# Tuning a minibinder against an acyl carrier protein

The target was an acyl carrier protein from Actinomycetes.

Target sequence: MERTGIIEHIRRSLTVALDREVTGLRETTALYEELGLDSAGTLELLLVLEDTLGFEVDPEELETEVFRTAGSLADYVAGHLVTTVDAGATA

Starting binder: SPRRRRLIKEAYILAEKEVNKKLEKSRKGLLTEEEVLEIVKKKARKIANEFGPDSGRYFFLEVVIMFLFILQ

In silico complex, binder last:
Amino acid sequence: MERTGIIEHIRRSLTVALDREVTGLRETTALYEELGLDSAGTLELLLVLEDTLGFEVDPEELETEVFRTAGSLADYVAGHLVTTVDAGATA
Amino acid sequence: SPRRRRLIKEAYILAEKEVNKKLEKSRKGLLTEEEVLEIVKKKARKIANEFGPDSGRYFFLEVVIMFLFILQ
Repeated sequence: MERTGIIEHIRRSLTVALDREVTGLRETTALYEELGLDSAGTLELLLVLEDTLGFEVDPEELETEVFRTAGSLADYVAGHLVTTVDAGATA
Repeated sequence: SPRRRRLIKEAYILAEKEVNKKLEKSRKGLLTEEEVLEIVKKKARKIANEFGPDSGRYFFLEVVIMFLFILQ
């Protein structure tokens, strides 16, 4: 999956987790500080990502950098897609 | 189930008390944030093992995410 597709998935998942429309998501958008994501919303976001992208989050892998921005979360997601699902998958 | 919700709530309260204790040591420079995170994960993992695989994983995620939010 391309990086822009991952960012769009994160945007859609944020809309679900925050229960409000998220527009103009940038890779530099701070998830907590700019979007007001809290711990409950973060859990929901991860569960939506697991369901829609078909990977399983390992709590041992989580650290503060993962949720710093939309870009850092996309990095985490991309790592899972490469290592567990479809490295180089094409549509 | 009411029993599972009560157990999760009690485990959360115990984890929160231990997390706050470790955060105080970190603010005093006795532990790094990474060291505190690893301690939190170790305790959360032990409690999660008392649940079934699905419930335990969910609890583990919730505690780790809450701690990461506190670190922000």

Structures and binding effects alike were computed, so they are plausible estimates rather than measurements.

## The binder's C-terminal end

The first variant carried Phe69His, replacing a ring on the binder's third helix that lay against target Tyr32, Asp38 and Ser39. Here the mutation kept predicted binding about steady, and it was not retained. His69 still reached Tyr32 and Asp38, though not Ser39, suggesting that a smaller, more polar ring could serve.

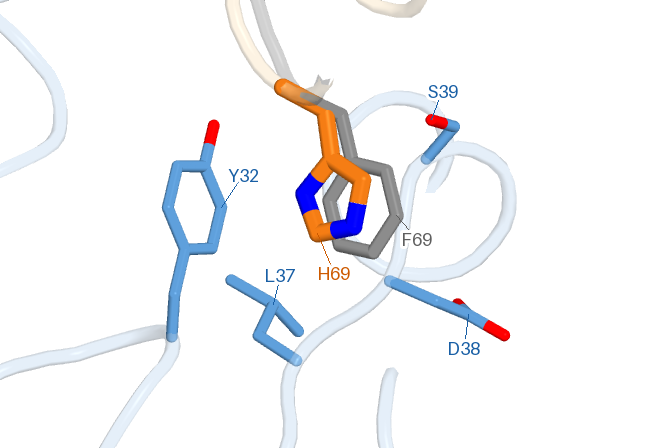
Phe69His is shown with the old side chain gray, the new one orange, and target Tyr32, Asp38 and Ser39 blue. In every panel, a dashed line is a polar contact in that particular model; the text goes by what most predictions agree on, which may be fewer bonds.

Phe51Arg+Phe69Met+Gln72Asn changed the same ring, the terminal Gln72 beside target Tyr32, and Phe51, a second-helix residue without lasting target contact. With these mutations, the binder was predicted to bind far more avidly, and it became the best design so far. Met69 kept the ring's partners, Asn72 hydrogen-bonded to Tyr32, and binder Arg4 and Arg5 gained contacts. A better fit across the interface may explain the gain, but no single mutation could be credited.

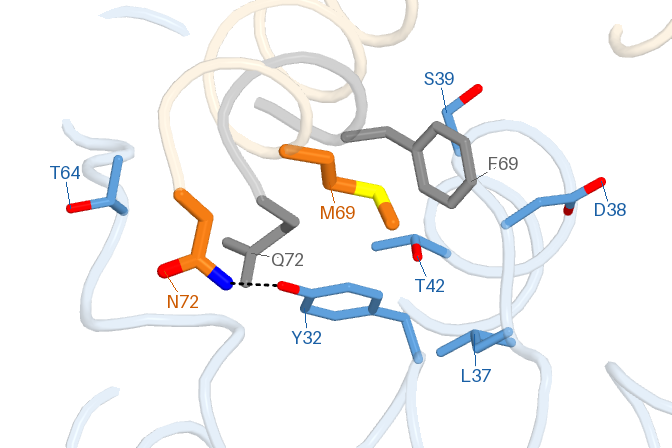
Phe69Met and Gln72Asn are shown near target Tyr32, Asp38, Ser39 and Thr64.

## Charged flanks and the hydrophobic middle

Arg5Lys altered a first-helix arginine that formed salt bridges with target Asp19 and Glu44 and hydrogen-bonded to the target's Val16 backbone. Under this mutation, modelled binding was essentially unaffected, and Arg5 stayed. Lys5 held only Glu44, so a positive charge near that residue may have been enough.

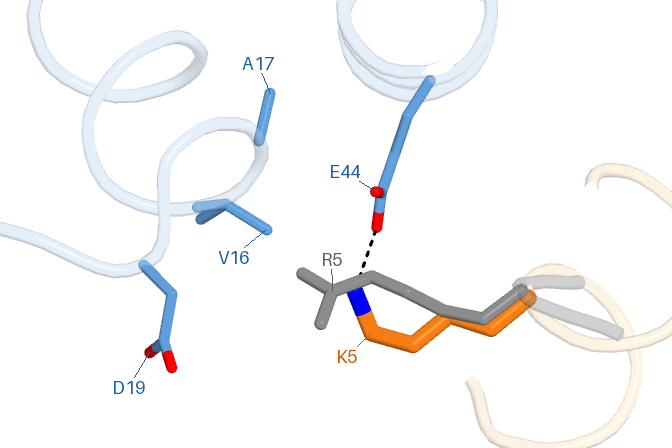
Arg5Lys appears beside target Val16, Asp19 and Glu44.

Leu68Met changed a third-helix leucine resting on target Leu62, Glu63 and Thr64. What happened to predicted binding was that it went down. Methionine kept those partners and added target Phe67, which binder Ile65 lost. The branched, less flexible leucine perhaps fitted this patch better.

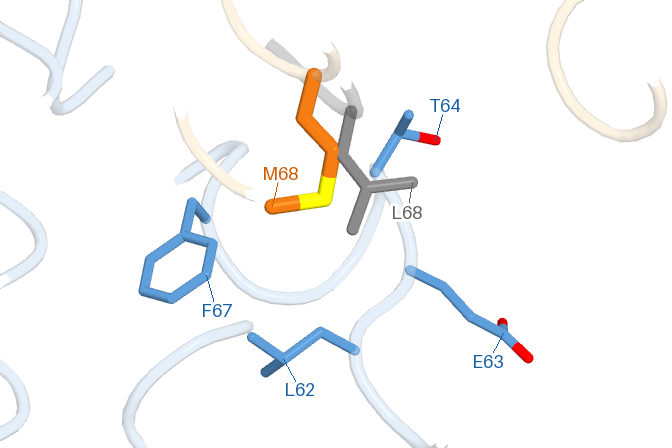
Leu68Met is drawn with target Leu62, Glu63, Thr64 and Phe67.

Ile65Tyr lay one helical turn away, where isoleucine nestled among target Ser39, Thr42, Leu43, Leu46 and Phe67. Given this mutation, the binder was expected to bind far worse. No reliable bound arrangement emerged, probably because a bulky, hydroxyl-tipped ring did not fit the largely nonpolar pocket.

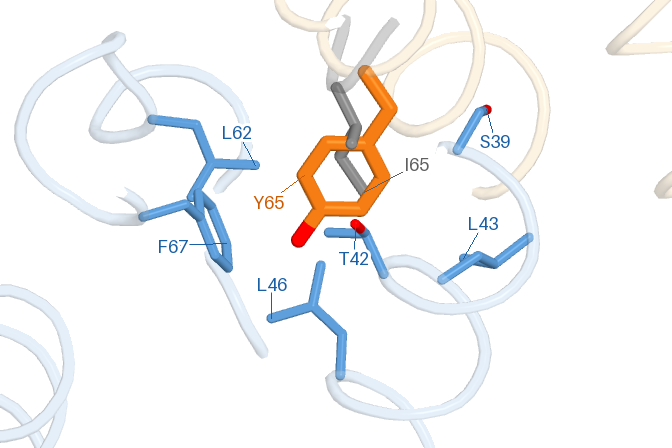
Ile65Tyr is shown among target Ser39, Thr42, Leu43, Leu46 and Phe67.

Arg45Tyr replaced a second-helix arginine that formed a salt bridge with target Glu60. The prediction for this mutation was favorable, making the variant the best design so far. Tyr45 had no persistent target contact, but binder Lys41 exchanged its hydrogen bond to the Glu60 backbone for a salt bridge, and packing shifted near the binder's C-terminus. The arginine may have been redundant beside Lys41.

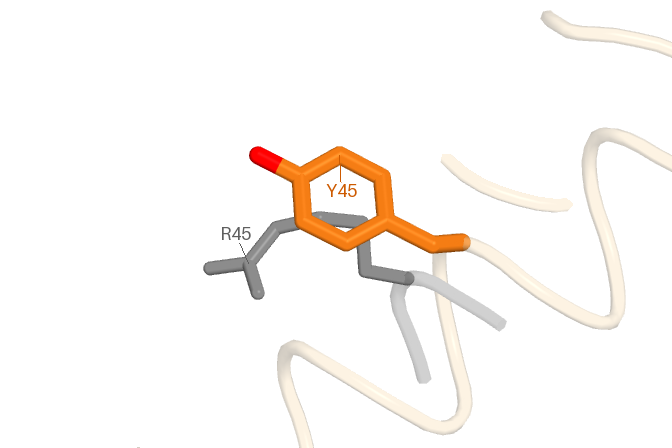
Arg45Tyr is shown with the old binder laid onto the new pose and no target residue close enough to draw.

## Along the first and third helices

Arg4Asn+Tyr12Ser+Met66Asn spanned the first and third helices. Arg4 lay across target Leu47 and paired with target Asp51, while Tyr12 grazed target Ser39 and Ala40, and Met66 brushed Ser39. Here the combination lowered predicted binding. Asn4 hardly reached Asp51, Ser12 remained peripheral, and Asn66 hydrogen-bonded to Ser39. Losing the arginine's charge and reach was a plausible cost, although the effects could not be separated.

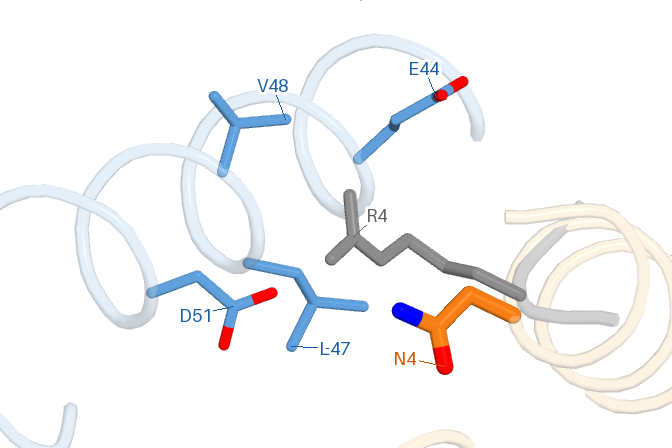
Arg4Asn appears with target Glu44, Leu47 and Asp51.

Leu68Lys put a charge where leucine now touched target Leu62, Glu63 and Phe67. With it, the binder was expected to bind less avidly. Lys68 formed a salt bridge with Glu63 but left Leu62 and Phe67, and the ion pair apparently could not repay the lost hydrophobic packing.

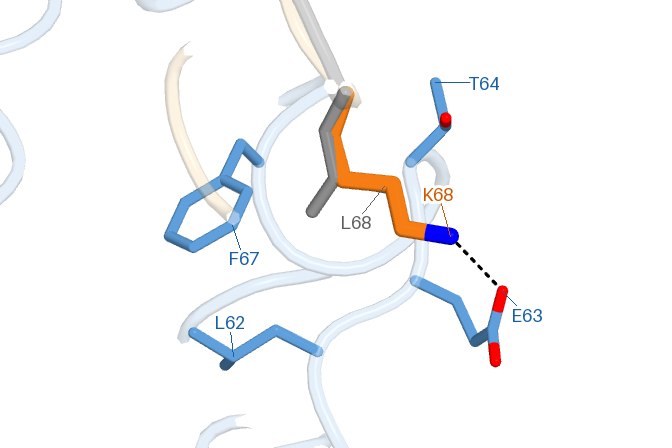
Leu68Lys is drawn beside target Leu62, Glu63 and Phe67.

Arg4Met changed only the arginine that met target Leu47 and Asp51. Under this mutation, computed binding was much worse, and the binder could not be placed reliably. Methionine is long but, like asparagine, uncharged, which suggested that this acidic stretch of the target called for a positive partner.

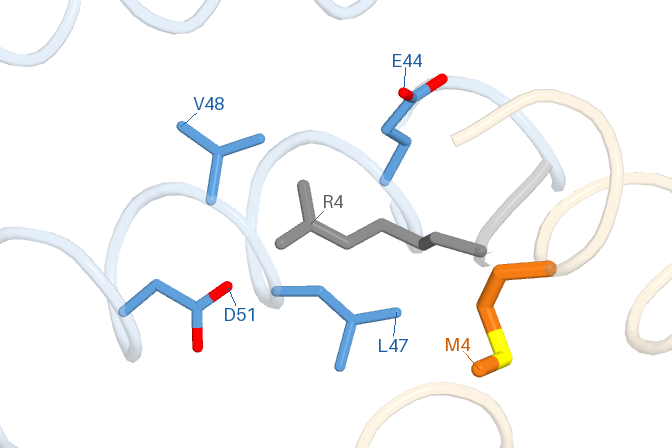
Arg4Met is laid onto the earlier design's pose, near target Glu44, Leu47 and Asp51.

## Around target Ser39 and Leu47

Glu62Asp shortened a third-helix side chain that hydrogen-bonded to target Ser39 and the backbone of target Ala40. What happened to modelled binding was that it fell sharply, leaving no dependable complex. Since the charge was preserved, glutamate's extra methylene was probably needed to reach those partners.

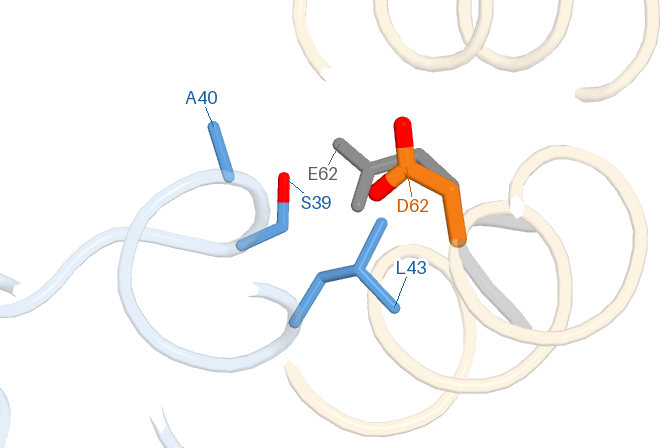
Glu62Asp is shown with target Ser39, Ala40 and Leu43.

Met69Ile revisited the binder position facing target Tyr32, Asp38 and Ser39. Given this mutation, the binder was predicted to bind much as before, and Met69 stayed. Ile69 touched only Ser39. Together with the histidine result, this suggested a site tolerant of different shapes.

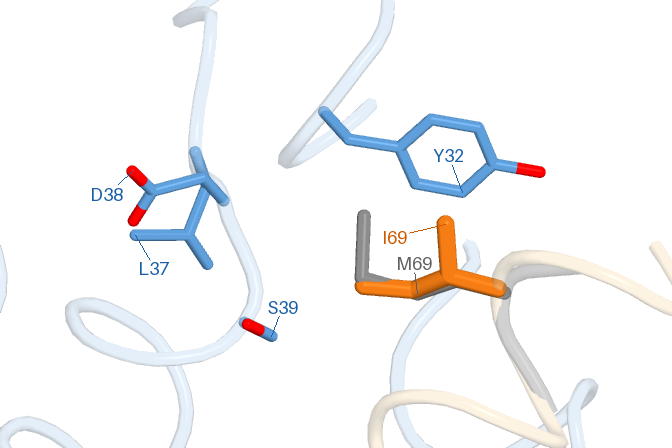
Met69Ile appears near target Tyr32, Asp38 and Ser39.

Tyr58Gly removed a third-helix ring that leaned on target Leu47. The computed effect was strongly unfavorable, with no trustworthy bound structure. Glycine offers no side chain for packing and tends to destabilize helices, and either property may have mattered.

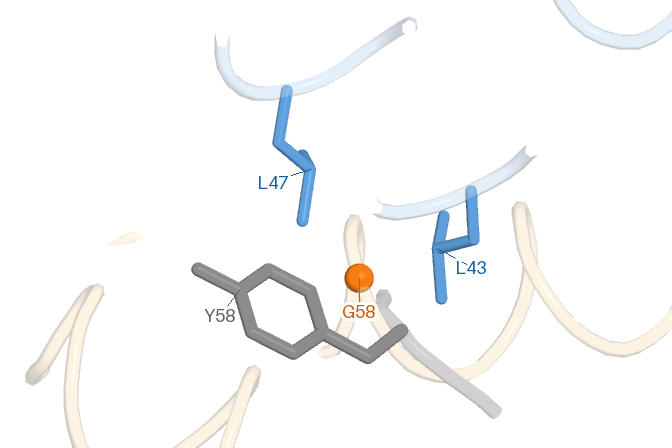
Tyr58Gly is drawn with target Leu43 and Leu47.

Met66Asn was then tried alone, at the methionine that skimmed target Ser39. Here the mutation greatly lowered predicted binding, and no clear binding mode emerged. So slight a contact did not explain the loss, though methionine may have supported the binder's fold. The same mutation had appeared in a variant that suffered less, so its effect seemed to depend on context.

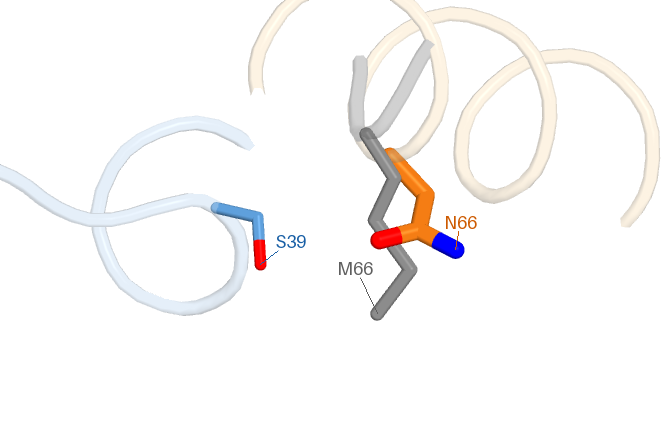
Met66Asn is shown beside target Ser39.

## Outside the contact surface

Lys22Leu replaced a first-helix lysine that had no regular contact with the target. With this mutation, the binder was predicted to bind more avidly, and it became the best design so far. Leu22 also stayed off the target, but binder Arg4 gained a salt bridge to target Glu44, and binder Leu37 and Leu61 settled against target Glu60 and Val57, respectively. The benefit was presumably indirect, perhaps through firmer packing between the binder's helices.

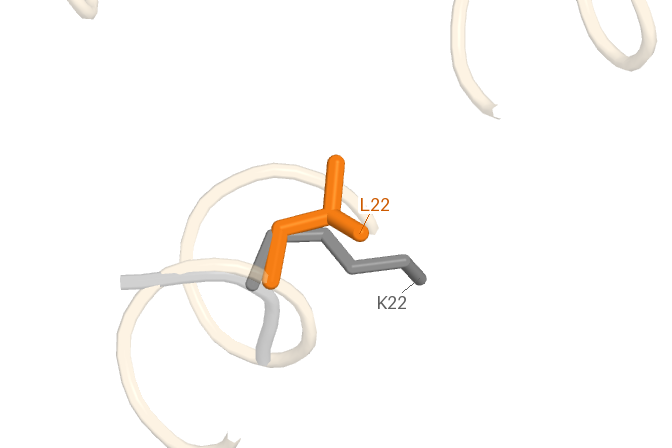
Lys22Leu is shown with no target residue close enough to draw.

## The binder's ends and the patch around target Pro59

Arg4His+Met66His+Asn72His came next. Arg4 had engaged target Glu44, Leu47 and Asp51, Met66 had grazed target Ser39, and Asn72 had rested on target Thr64. Under these mutations, predicted binding was far worse. His4 kept Leu47 but lost the salt bridges, His66 stayed marginal, and His72 hydrogen-bonded to target Glu33. Histidine is mostly neutral, so the result fitted a need for charge at binder position 4, though the other mutations may have contributed.

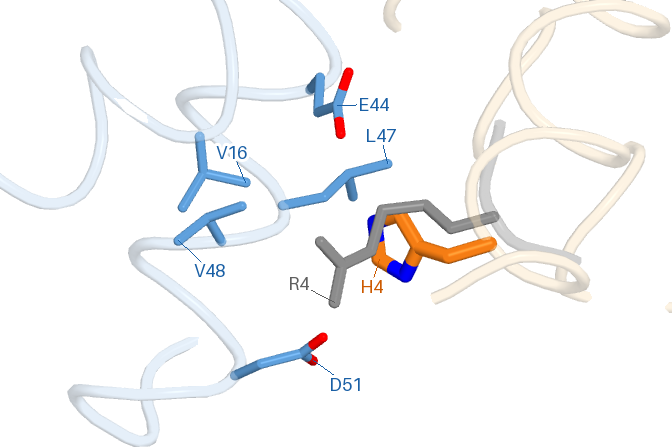
Arg4His appears with target Glu44, Leu47 and Asp51.

Phe60His+Val64Lys+Leu68Met altered a stripe of the third helix. Phe60 had touched target Pro59, Val64 target Pro59 and Leu62, and Leu68 target Leu62, Glu63 and Phe67. What happened to computed binding was that it dropped. His60 stayed on Pro59, Lys64 hydrogen-bonded to the Pro59 backbone but lost Leu62, and Met68 added target Thr64. Polar residues may have suited this greasy patch poorly, but Leu68Met had already been unfavorable alone.

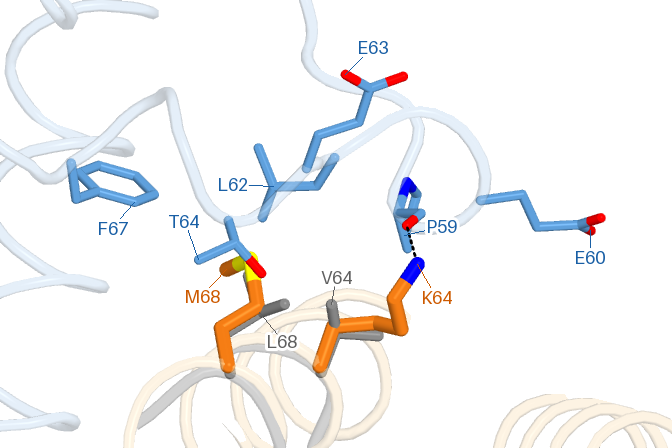
Leu68Met and Val64Lys are drawn with target Pro59, Leu62, Glu63, Thor64 and Phe67.

## The whole interface

The best design overall carried Lys22Leu+Arg45Tyr+Phe51Arg+Phe69Met+Gln72Asn and was predicted to bind far better than the starting binder.

Final sequence: SPRRRRLIKEAYILAEKEVNKLLEKSRKGLLTEEEVLEIVKKKAYKIANERGPDSGRYFFLEVVIMFLMILN

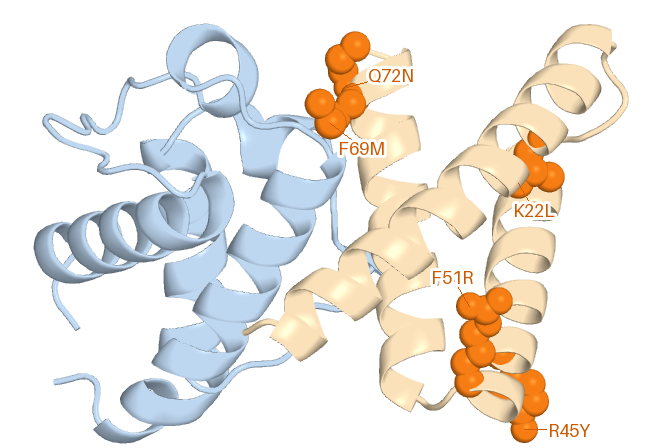
The final complex is shown with the target pale blue, the binder pale orange, and side chains that differ from the start as orange spheres.

The predictions favored a third helix with compact, branched hydrophobic residues: Ile65 against target Thr42 and Leu43, and Leu68 against target Leu62 and Phe67. Binder Phe60, Leu61 and Val64 covered target Pro59, Tyr58 supplied a ring for target Leu47, and binder Glu62 had the length to reach target Ser39.

Around this core, they favored positive charges facing the target's acids: Arg4 for Glu44 and Asp51, arginine or lysine at position 5 for Glu44, and Lys41 for Glu60. Binder position 69 was permissive, while Leu22, Tyr45 and Met66 were preferred despite little or no target contact. The changes to avoid, as modelled, were a bulky ring at binder position 65, a neutral residue at 4, a shorter acid at 62, glycine at 58, asparagine at 66, and methionine or lysine at 68.